Antibody mutations against a helix-turn-helix transcriptional regulator

The target was a helix-turn-helix transcriptional regulator from Eubacteriales, possibly a single domain of it: MNVTYKKLWKLLIDKQITAADIRRATELSSCTMSKLRHDEPVSITVLLKVAAVLDCDISDMCEFEKSSVDR

The starting antibody Fv, with VH and VL each numbered sequentially: VH: QVQLVQSGAEVKKPGSSVKVSCKASGGPIYYYPVSWVRQAPGQGLEWMGGILAHKGKTNYAQKFQGRVTITADESTSTAYMELSSLRSEDTAVYYCARSKIIFLRPSGGAAYTMSIWGQGTTVTVSS VL: QSALTQPASVSASPGQSITISCTGTSSDIGGSAAVSWYQQHPGKAPKLLIFDVSKRPSGVSHRFSGSKSGNTASLTISGLQAEDEADYYCSSSASLTNAVFGTGTKVTVL

A model of the two together, with the target as the first chain:
């Protein structure tokens, strides 16, 4: 199973918050921001920082994306 | 729902110190800005200071600089405010508040708004 | 440093509308600042009513609205109800390093 952050990016649009706003507030590296953009796993600490900036739950930012069972 | 639960009422003598705790349940506190606000009897709200613990940043109102220390503990989801050299005019209700970040336009700067408040802790300073 | 100026009290009958002013300077209310409003019932903690000038948190009645013009922010309570009897505080924050509260307004429902 893979993680997706599609909910995160929709939430940013709805709140009129930019990726630059998130970077400034959290001080996350460009590498970590790239992982979020490309649906790559990040640490729970990264998610806690972003959730605090957005004032939301982690479940509002990500979900599991089921893979086909080795199709 | 996130709740902030503060420690119980305290009666203190002048010259002593008080340390008030503020524990979050139902959500984290360490990654949010936390402010401390007091209210003397019959008076308005007065901002004392704040902490953004995961960045190691604290800020204190000038009036309290040198007497107040604000800290936080990630493992217990608890923030603390310690006020030293207590005087009778420090008799007040002390509130903690978890803040949310507001992004200012067009400047791109940021500010805080206090979104979730603790129930308050009464500190009485009397001889 | 200086508290924002609010009227000491405002009163009206149920169903009427009231407006509470919050006056500061060009460096706080009049500038690029997050203006908030808090409601405080006797013996209770403050509750956030309005943030970022005019936005309502989830669960806050649409009877509460906020605005600003120049160096003055305003909170309007329409359809006044008995439970609106409380103290109201504005606040301003222009940075992550400081916040200032208004002097407070007692609202009485006649």
């Amino acid at each position: 199973m893979n993680v997706t952050y599609k909910k995160l990016w929709k939430l940013l649009i709805d709140k009129q918050i930019t990726a630059a706003d998130i970077r400034r507030a959290t001080e996350l590296s460009s590498c970590t921001m790239s992982k979020l953009r490309h649906d790559e796993p990040v640490s729970i600490t990264v998610l806690l920082k972003v959730a605090a900036v957005l004032d939301c739950d982690i479940s509002d930012m990500c979900e599991f994306e089921k893979s086909s069972v080795d199709r | 729902q996130v709740q902030l639960v503060q420690s119980g009422a305290e009666v203190k003598k002048p010259g002593s110190s008080v340390k008030v705790s503020c524990k979050a349940s139902g959500g984290p506190i360490y990654y949010y800005p936390v402010s401390w606000v007091r209210q003397a009897p019959g008076q308005g709200l007065e901002w004392m200071g704040g902490i953004l613990a995961h960045k190691g940043k604290t800020n204190y109102a000038q009036k309290f600089q040198g007497r107040v220390t604000i800290t936080a503990d990630e493992s217990t989801s608890t923030a603390y405010m310690e006020l030293s050299s207590l005087r009778s005019e420090d008799t007040a209700v002390y509130y903690c508040a978890r803040s949310k970040i507001i992004f200012l336009r067009p400047s791109g700067g940021a500010a805080y708004t206090m979104s979730i408040w603790g129930q308050g802790t009464t500190v009485t300073v009397s001889s | 440093q200086s508290a924002l100026t609010q009227p000491a009290s405002v009163s009206a009958s149920p169903g009427q509308s009231i407006t509470i002013s919050c006056t500061g300077t060009s460096s706080d209310i009049g500038g690029s600042a997050a203006v908030s409003w808090y409601q405080q019932h006797p013996g209770k903690a403050p509750k956030l009513l309005i943030f970022d000038v005019s936005k309502r948190p989830s669960g806050v009645s649409h009877r509460f609205s906020g605005s600003k013009s120049g160096n003055t922010a305003s909170l309007t309570i329409s359809g006044l109800q008995a439970e609106d009897e409380a103290d109201y505080y504005c606040s301003s924050s222009a940075s992550l390093t400081n916040a200032v509260f208004g002097t407070g307004t007692k609202v009485t429902v006649l």

All structures and mutation effects described here came from computer prediction, with nothing measured.

The first variant carried VH Y32F in CDR-H1, where the tyrosine lay against target A52 and D55 and formed a hydrogen bond with D55. Predicted binding was greatly reduced, and the starting design was kept. No reliable complex could be modelled. Phenylalanine is tyrosine without its hydroxyl, so the ring alone was apparently insufficient, and the hydrogen bond to the aspartate was probably important.

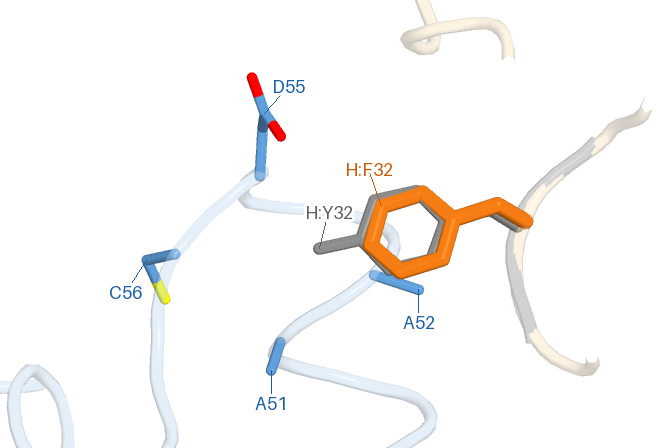
VH Y32F near target A51, A52, D55 and C56, with the old side chain gray, the new one orange and target residues blue. Throughout, dashed lines are the polar contacts of just the one model drawn; only those that persist from model to model count as bonds in the text.

The next variant combined VH K55W in CDR-H2 with VH G108W in CDR-H3. The lysine made a salt bridge with target E27 and a hydrogen bond to the backbone of target A25, while the glycine only grazed target R24. The pair was computed to be strongly unfavorable and was dropped. The variant had no dependable placement on the target. Tryptophan may have been too bulky at either site, but the two effects could not be separated.

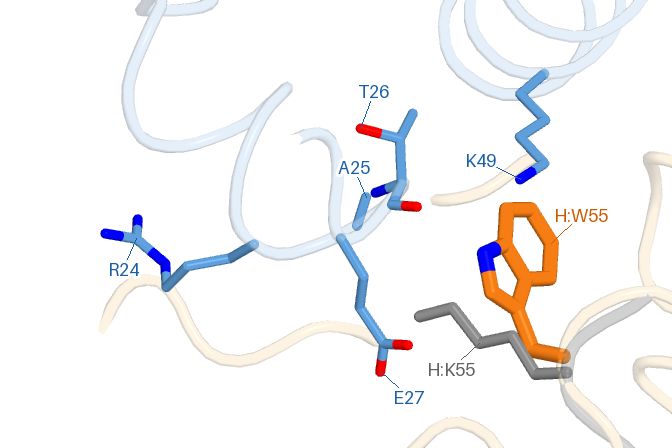
VH K55W, overlaid on the earlier design's pose, with target R24, A25, T26, E27 and K49.

VH A110I changed a CDR-H3 alanine that had no consistent contact with the target. Predicted binding improved, and this became the best design so far. The isoleucine rested against target A25 in a helix. Its longer, branched side chain probably bridged a gap that alanine's methyl could not, burying additional nonpolar surface.

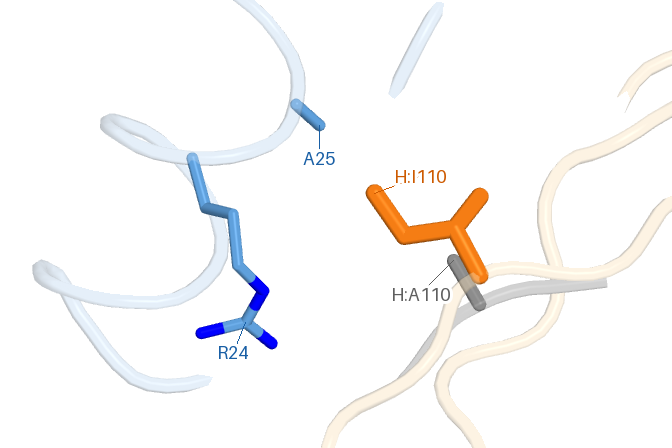
VH A110I beside target R24 and A25.

On that background, VH Y31Q in CDR-H1 was paired with VH F103A in CDR-H3. The tyrosine lay along target L48 and K49, and the phenylalanine covered target I17, D21, A25 and V53. The variant scored far below the best design so far and was set aside. Its binding arrangement could not be predicted with confidence. Removing both aromatic rings presumably cost much of the nonpolar packing, although the share of each was unknown.

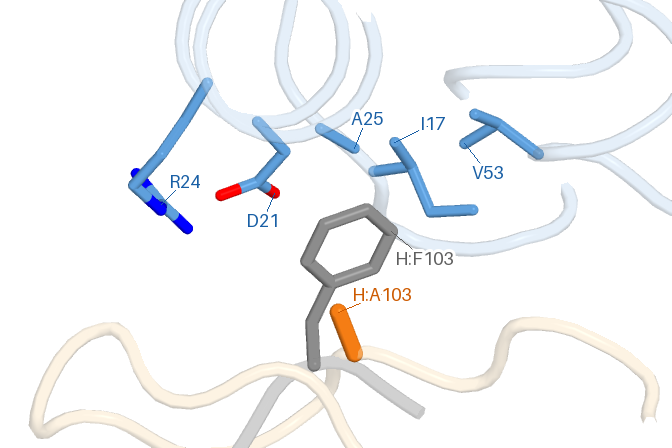
VH F103A, superimposed on the earlier design's pose, among target I17, D21, R24, A25 and V53.

VH R98L replaced an arginine at the base of CDR-H3 that formed a salt bridge with target D55. Predicted binding fell sharply, so the arginine stayed. The leucine made no lasting target contact, and the hydrogen bond from VH Y32 to target D55 also disappeared. The arginine likely both balanced the aspartate's charge and helped hold it in position for the tyrosine, which a shorter, uncharged side chain could not do.

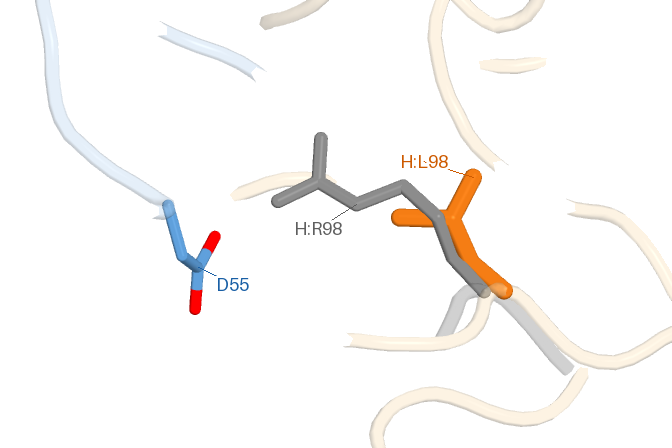
VH R98L and target D55.

VH I29L in CDR-H1 and VH S99A in CDR-H3 came together, at positions with no regular target contact. This combination was computed to be favorable, and both mutations were carried forward in the best design so far. Neither new residue engaged the target, so the contacts did not explain the gain. A change in how the loops were supported was possible, but neither mutation could be credited individually.

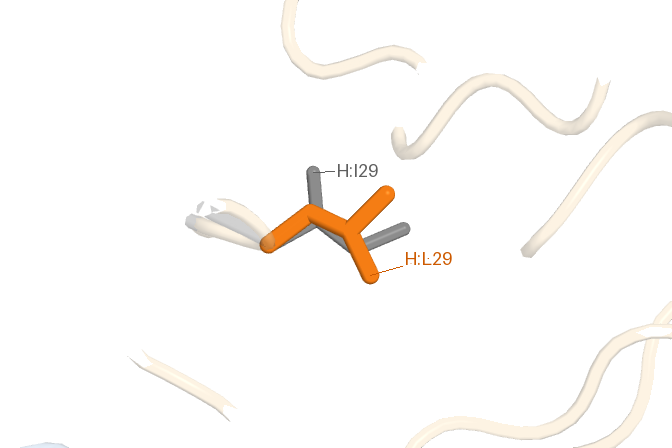
VH I29L, with no target residue near enough to be shown.

Another variant joined VH Y31V with VH F103L. The tyrosine by then touched target T45 as well as L48 and K49, and the phenylalanine still spanned target I17, D21, A25 and V53. Predicted binding was much reduced, and neither mutation was kept. The valine no longer reached target T45, and the leucine retained only target I17 and V53. VH Y32 and R98 also lost their hold on target D55. New contacts, a salt bridge from VH K57 to target E27 and packing between VH I101 and target A52, did not compensate. The smaller aliphatic side chains seemed unable, as a pair, to seat the antibody as the rings had.

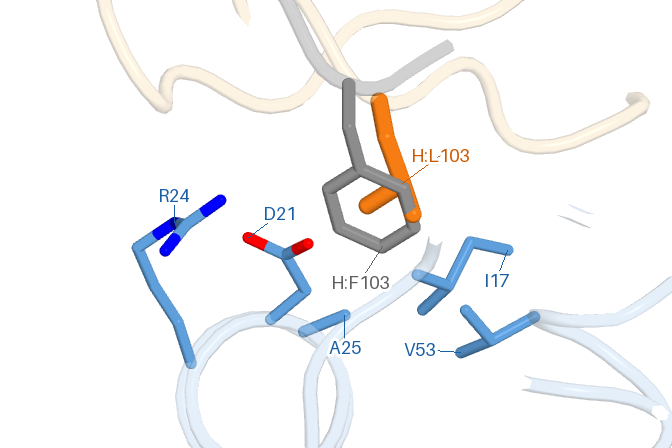
VH F103L with target I17, D21, R24, A25 and V53.

VH F103I then changed only the phenylalanine lying across target I17, D21, A25 and V53. It scored below the best design so far and was discarded. The isoleucine touched just target D21, while VH Y32 stopped packing against target D55 and VH I110 lost a contact it had acquired with target R24. Hydrophobicity alone was apparently not enough here, and the broad, flat ring probably fitted the patch better.

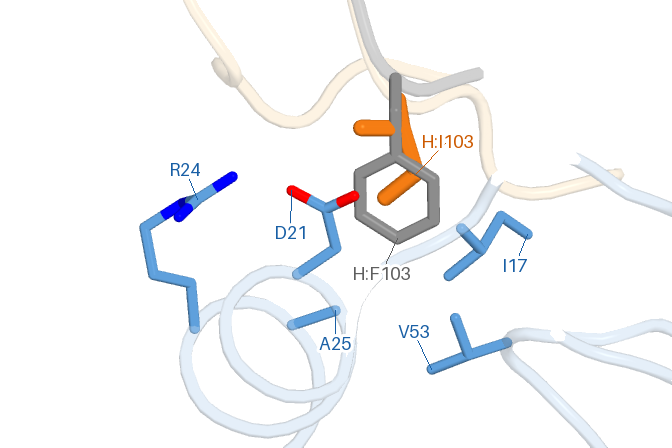
VH F103I with target I17, D21, R24, A25 and V53.

VH Y31N altered the tyrosine that rested along target T45, L48 and K49. The effect on predicted binding was strongly unfavorable, and the tyrosine was retained. No trustworthy bound structure emerged. A short polar amide is a poor substitute for a ring that can cover a leucine and the hydrocarbon stem of a lysine. This single mutation suggested that the tyrosine mattered in its own right, consistent with the variants carrying glutamine or valine there.

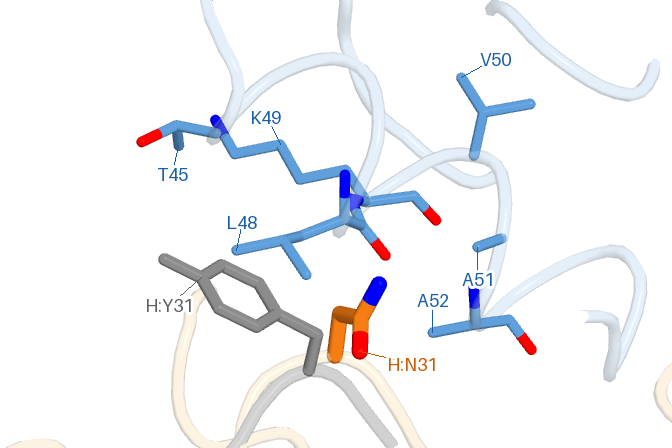
VH Y31N, placed on the earlier design's pose, near target T45, L48, K49, V50, A51 and A52.

VH K55R was next combined with VH R105P in CDR-H3. The lysine bonded to target E27 and the backbone of target A25. The arginine formed a salt bridge with target D21 and a hydrogen bond to the backbone of target Q16, while sitting near the like charge of target R24. This variant scored well below the best design so far and was not pursued. VH R55 touched target E27 without the lysine's polar bonds, and VH P105 had no persistent contact. The antibody shifted, separating VH Y32 from target D55 and VH I110 from target R24. Proline cannot supply arginine's bonds and may have distorted the loop, though its effect was not isolated.

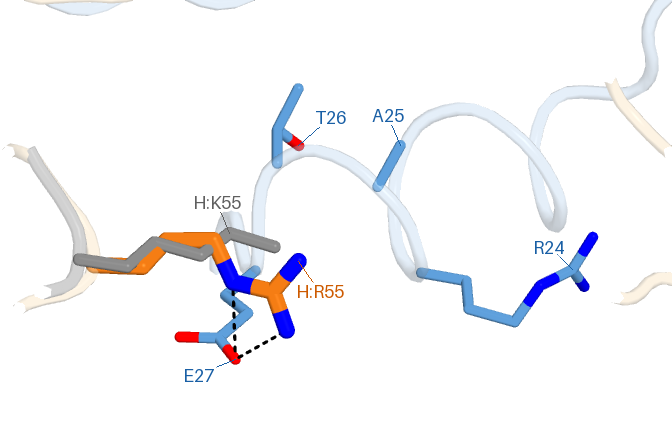
VH K55R beside target R24, A25, T26 and E27.

VH K55L, on its own, replaced the same lysine, with its salt bridge to target E27 and hydrogen bond to the backbone of target A25. It scored above the best design so far and took its place. The leucine lay against target E27, and nearby VH K57 now supplied the salt bridge. The likely explanation was that leucine offered compact packing while the glutamate still had a charged partner. A charge at VH position 55 itself therefore seemed dispensable.

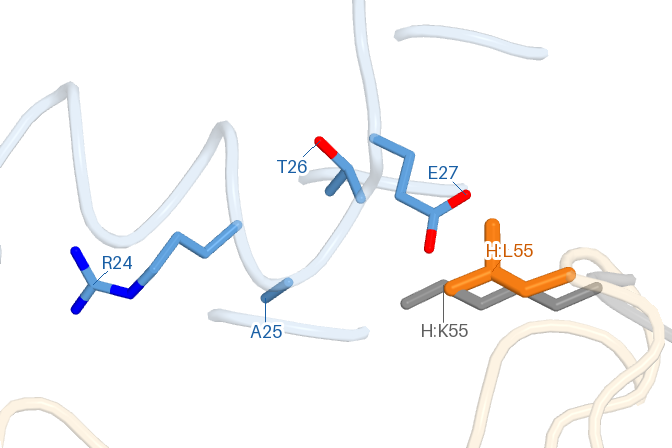
VH K55L beside target R24, A25, T26 and E27.

VH R105G removed the side chain that bonded to target D21 and the backbone of target Q16, close to target R24. Predicted binding was reduced, and the arginine remained. The glycine merely brushed target R24. Any relief from repulsion between the two arginines was apparently outweighed by the lost polar bonds, perhaps along with added loop flexibility.

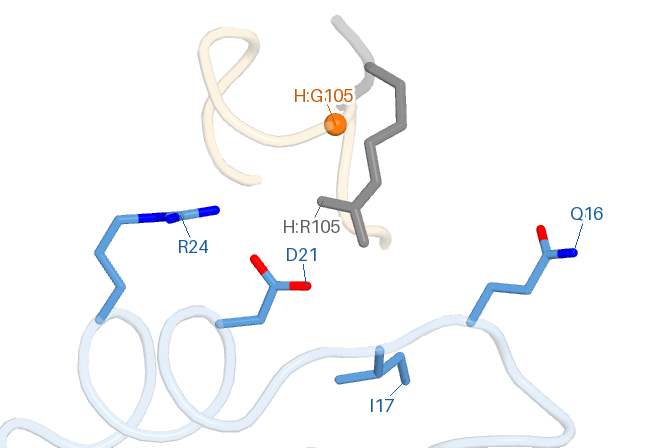
VH R105G near target Q16, I17, D21 and R24.

VH G108E was tried together with VH I110V. The glycine's backbone by then made a hydrogen bond with target R24, and the isoleucine sat against target R24 and A25. The pair was computed to be unfavorable and was left behind. The glutamate preserved the backbone hydrogen bond but formed no salt bridge with the arginine, and the valine lost regular contact with the target. As with alanine earlier, a shorter side chain at VH position 110 seemed to lack reach, although the glutamate could also have contributed.

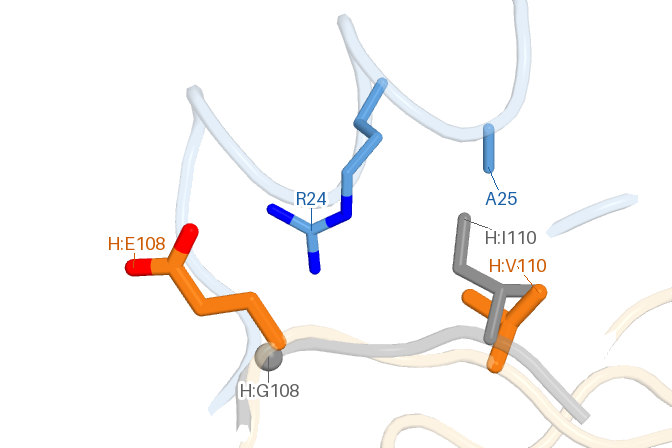
VH G108E and I110V with target R24 and A25.

VH I101H changed a CDR-H3 isoleucine in contact with target V53. A large drop in predicted binding followed, and the isoleucine was kept. The position of the antibody on the target became uncertain. Histidine's polar ring was probably a poor match, in both shape and chemistry, for a site against a valine.

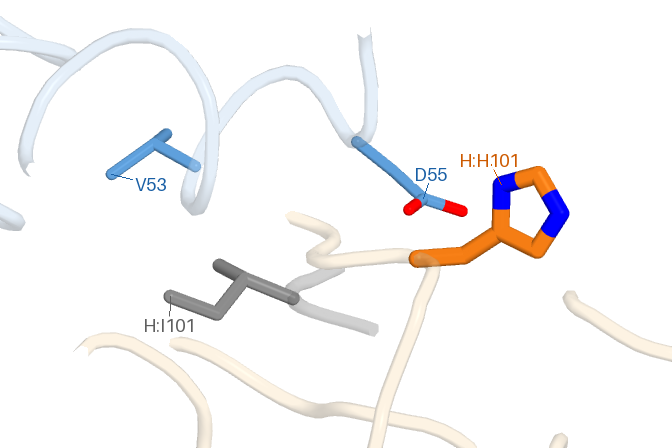
VH I101H, overlaid on the earlier design's pose, near target V53 and D55.

VH F103R substituted arginine for the ring covering target I17, D21, A25 and V53. Predicted binding was heavily reduced, and the mutation was not adopted. The new arginine found no stable contact, even with acidic target D21 nearby, and VH R105 lost its bonds to target Q16 and D21. VH K100 gained a salt bridge with target D55, which did not make up the loss. The mostly nonpolar patch likely offered too little to pay for burying a charge.

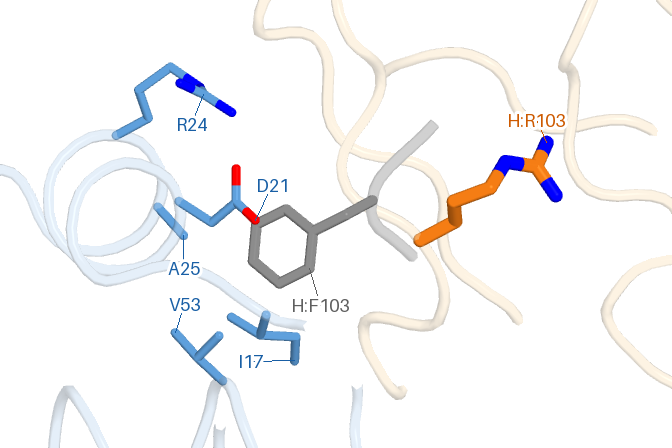
VH F103R among target I17, D21, R24, A25 and V53.

The best design overall carried VH I29L, K55L, S99A and A110I, with VL unchanged. It had a confidently modelled interface and scored far above the start in predicted binding.

Its sequence was: VH: QVQLVQSGAEVKKPGSSVKVSCKASGGPLYYYPVSWVRQAPGQGLEWMGGILAHLGKTNYAQKFQGRVTITADESTSTAYMELSSLRSEDTAVYYCARAKIIFLRPSGGIAYTMSIWGQGTTVTVSS VL: QSALTQPASVSASPGQSITISCTGTSSDIGGSAAVSWYQQHPGKAPKLLIFDVSKRPSGVSHRFSGSKSGNTASLTISGLQAEDEADYYCSSSASLTNAVFGTGTKVTVL

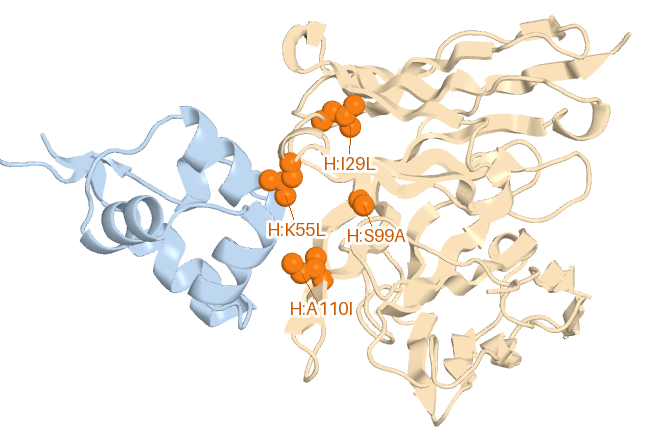
The whole final complex, with the target pale blue, the binder pale orange and side chains that differ from the start as orange spheres.

For this target, the predictions favored an interface carried by VH, with aromatic rings on the helical surfaces: VH Y31 along target T45, L48 and K49, and VH F103 across target I17, D21, A25 and V53. Aliphatic side chains complemented them, with VH I101 against target V53, VH I110 long enough to reach target R24 and A25, and VH L55 against target E27.

The favored design also gave the acidic residues polar partners. Target D55 took a hydrogen bond from VH Y32 and a salt bridge from VH R98, target D21 paired with VH R105, and target E27 paired with VH K57. The predictions argued against shrinking the rings, placing polar or charged groups at VH positions 31, 101 and 103, or removing the tyrosine hydroxyl and arginines that met target D55 and D21.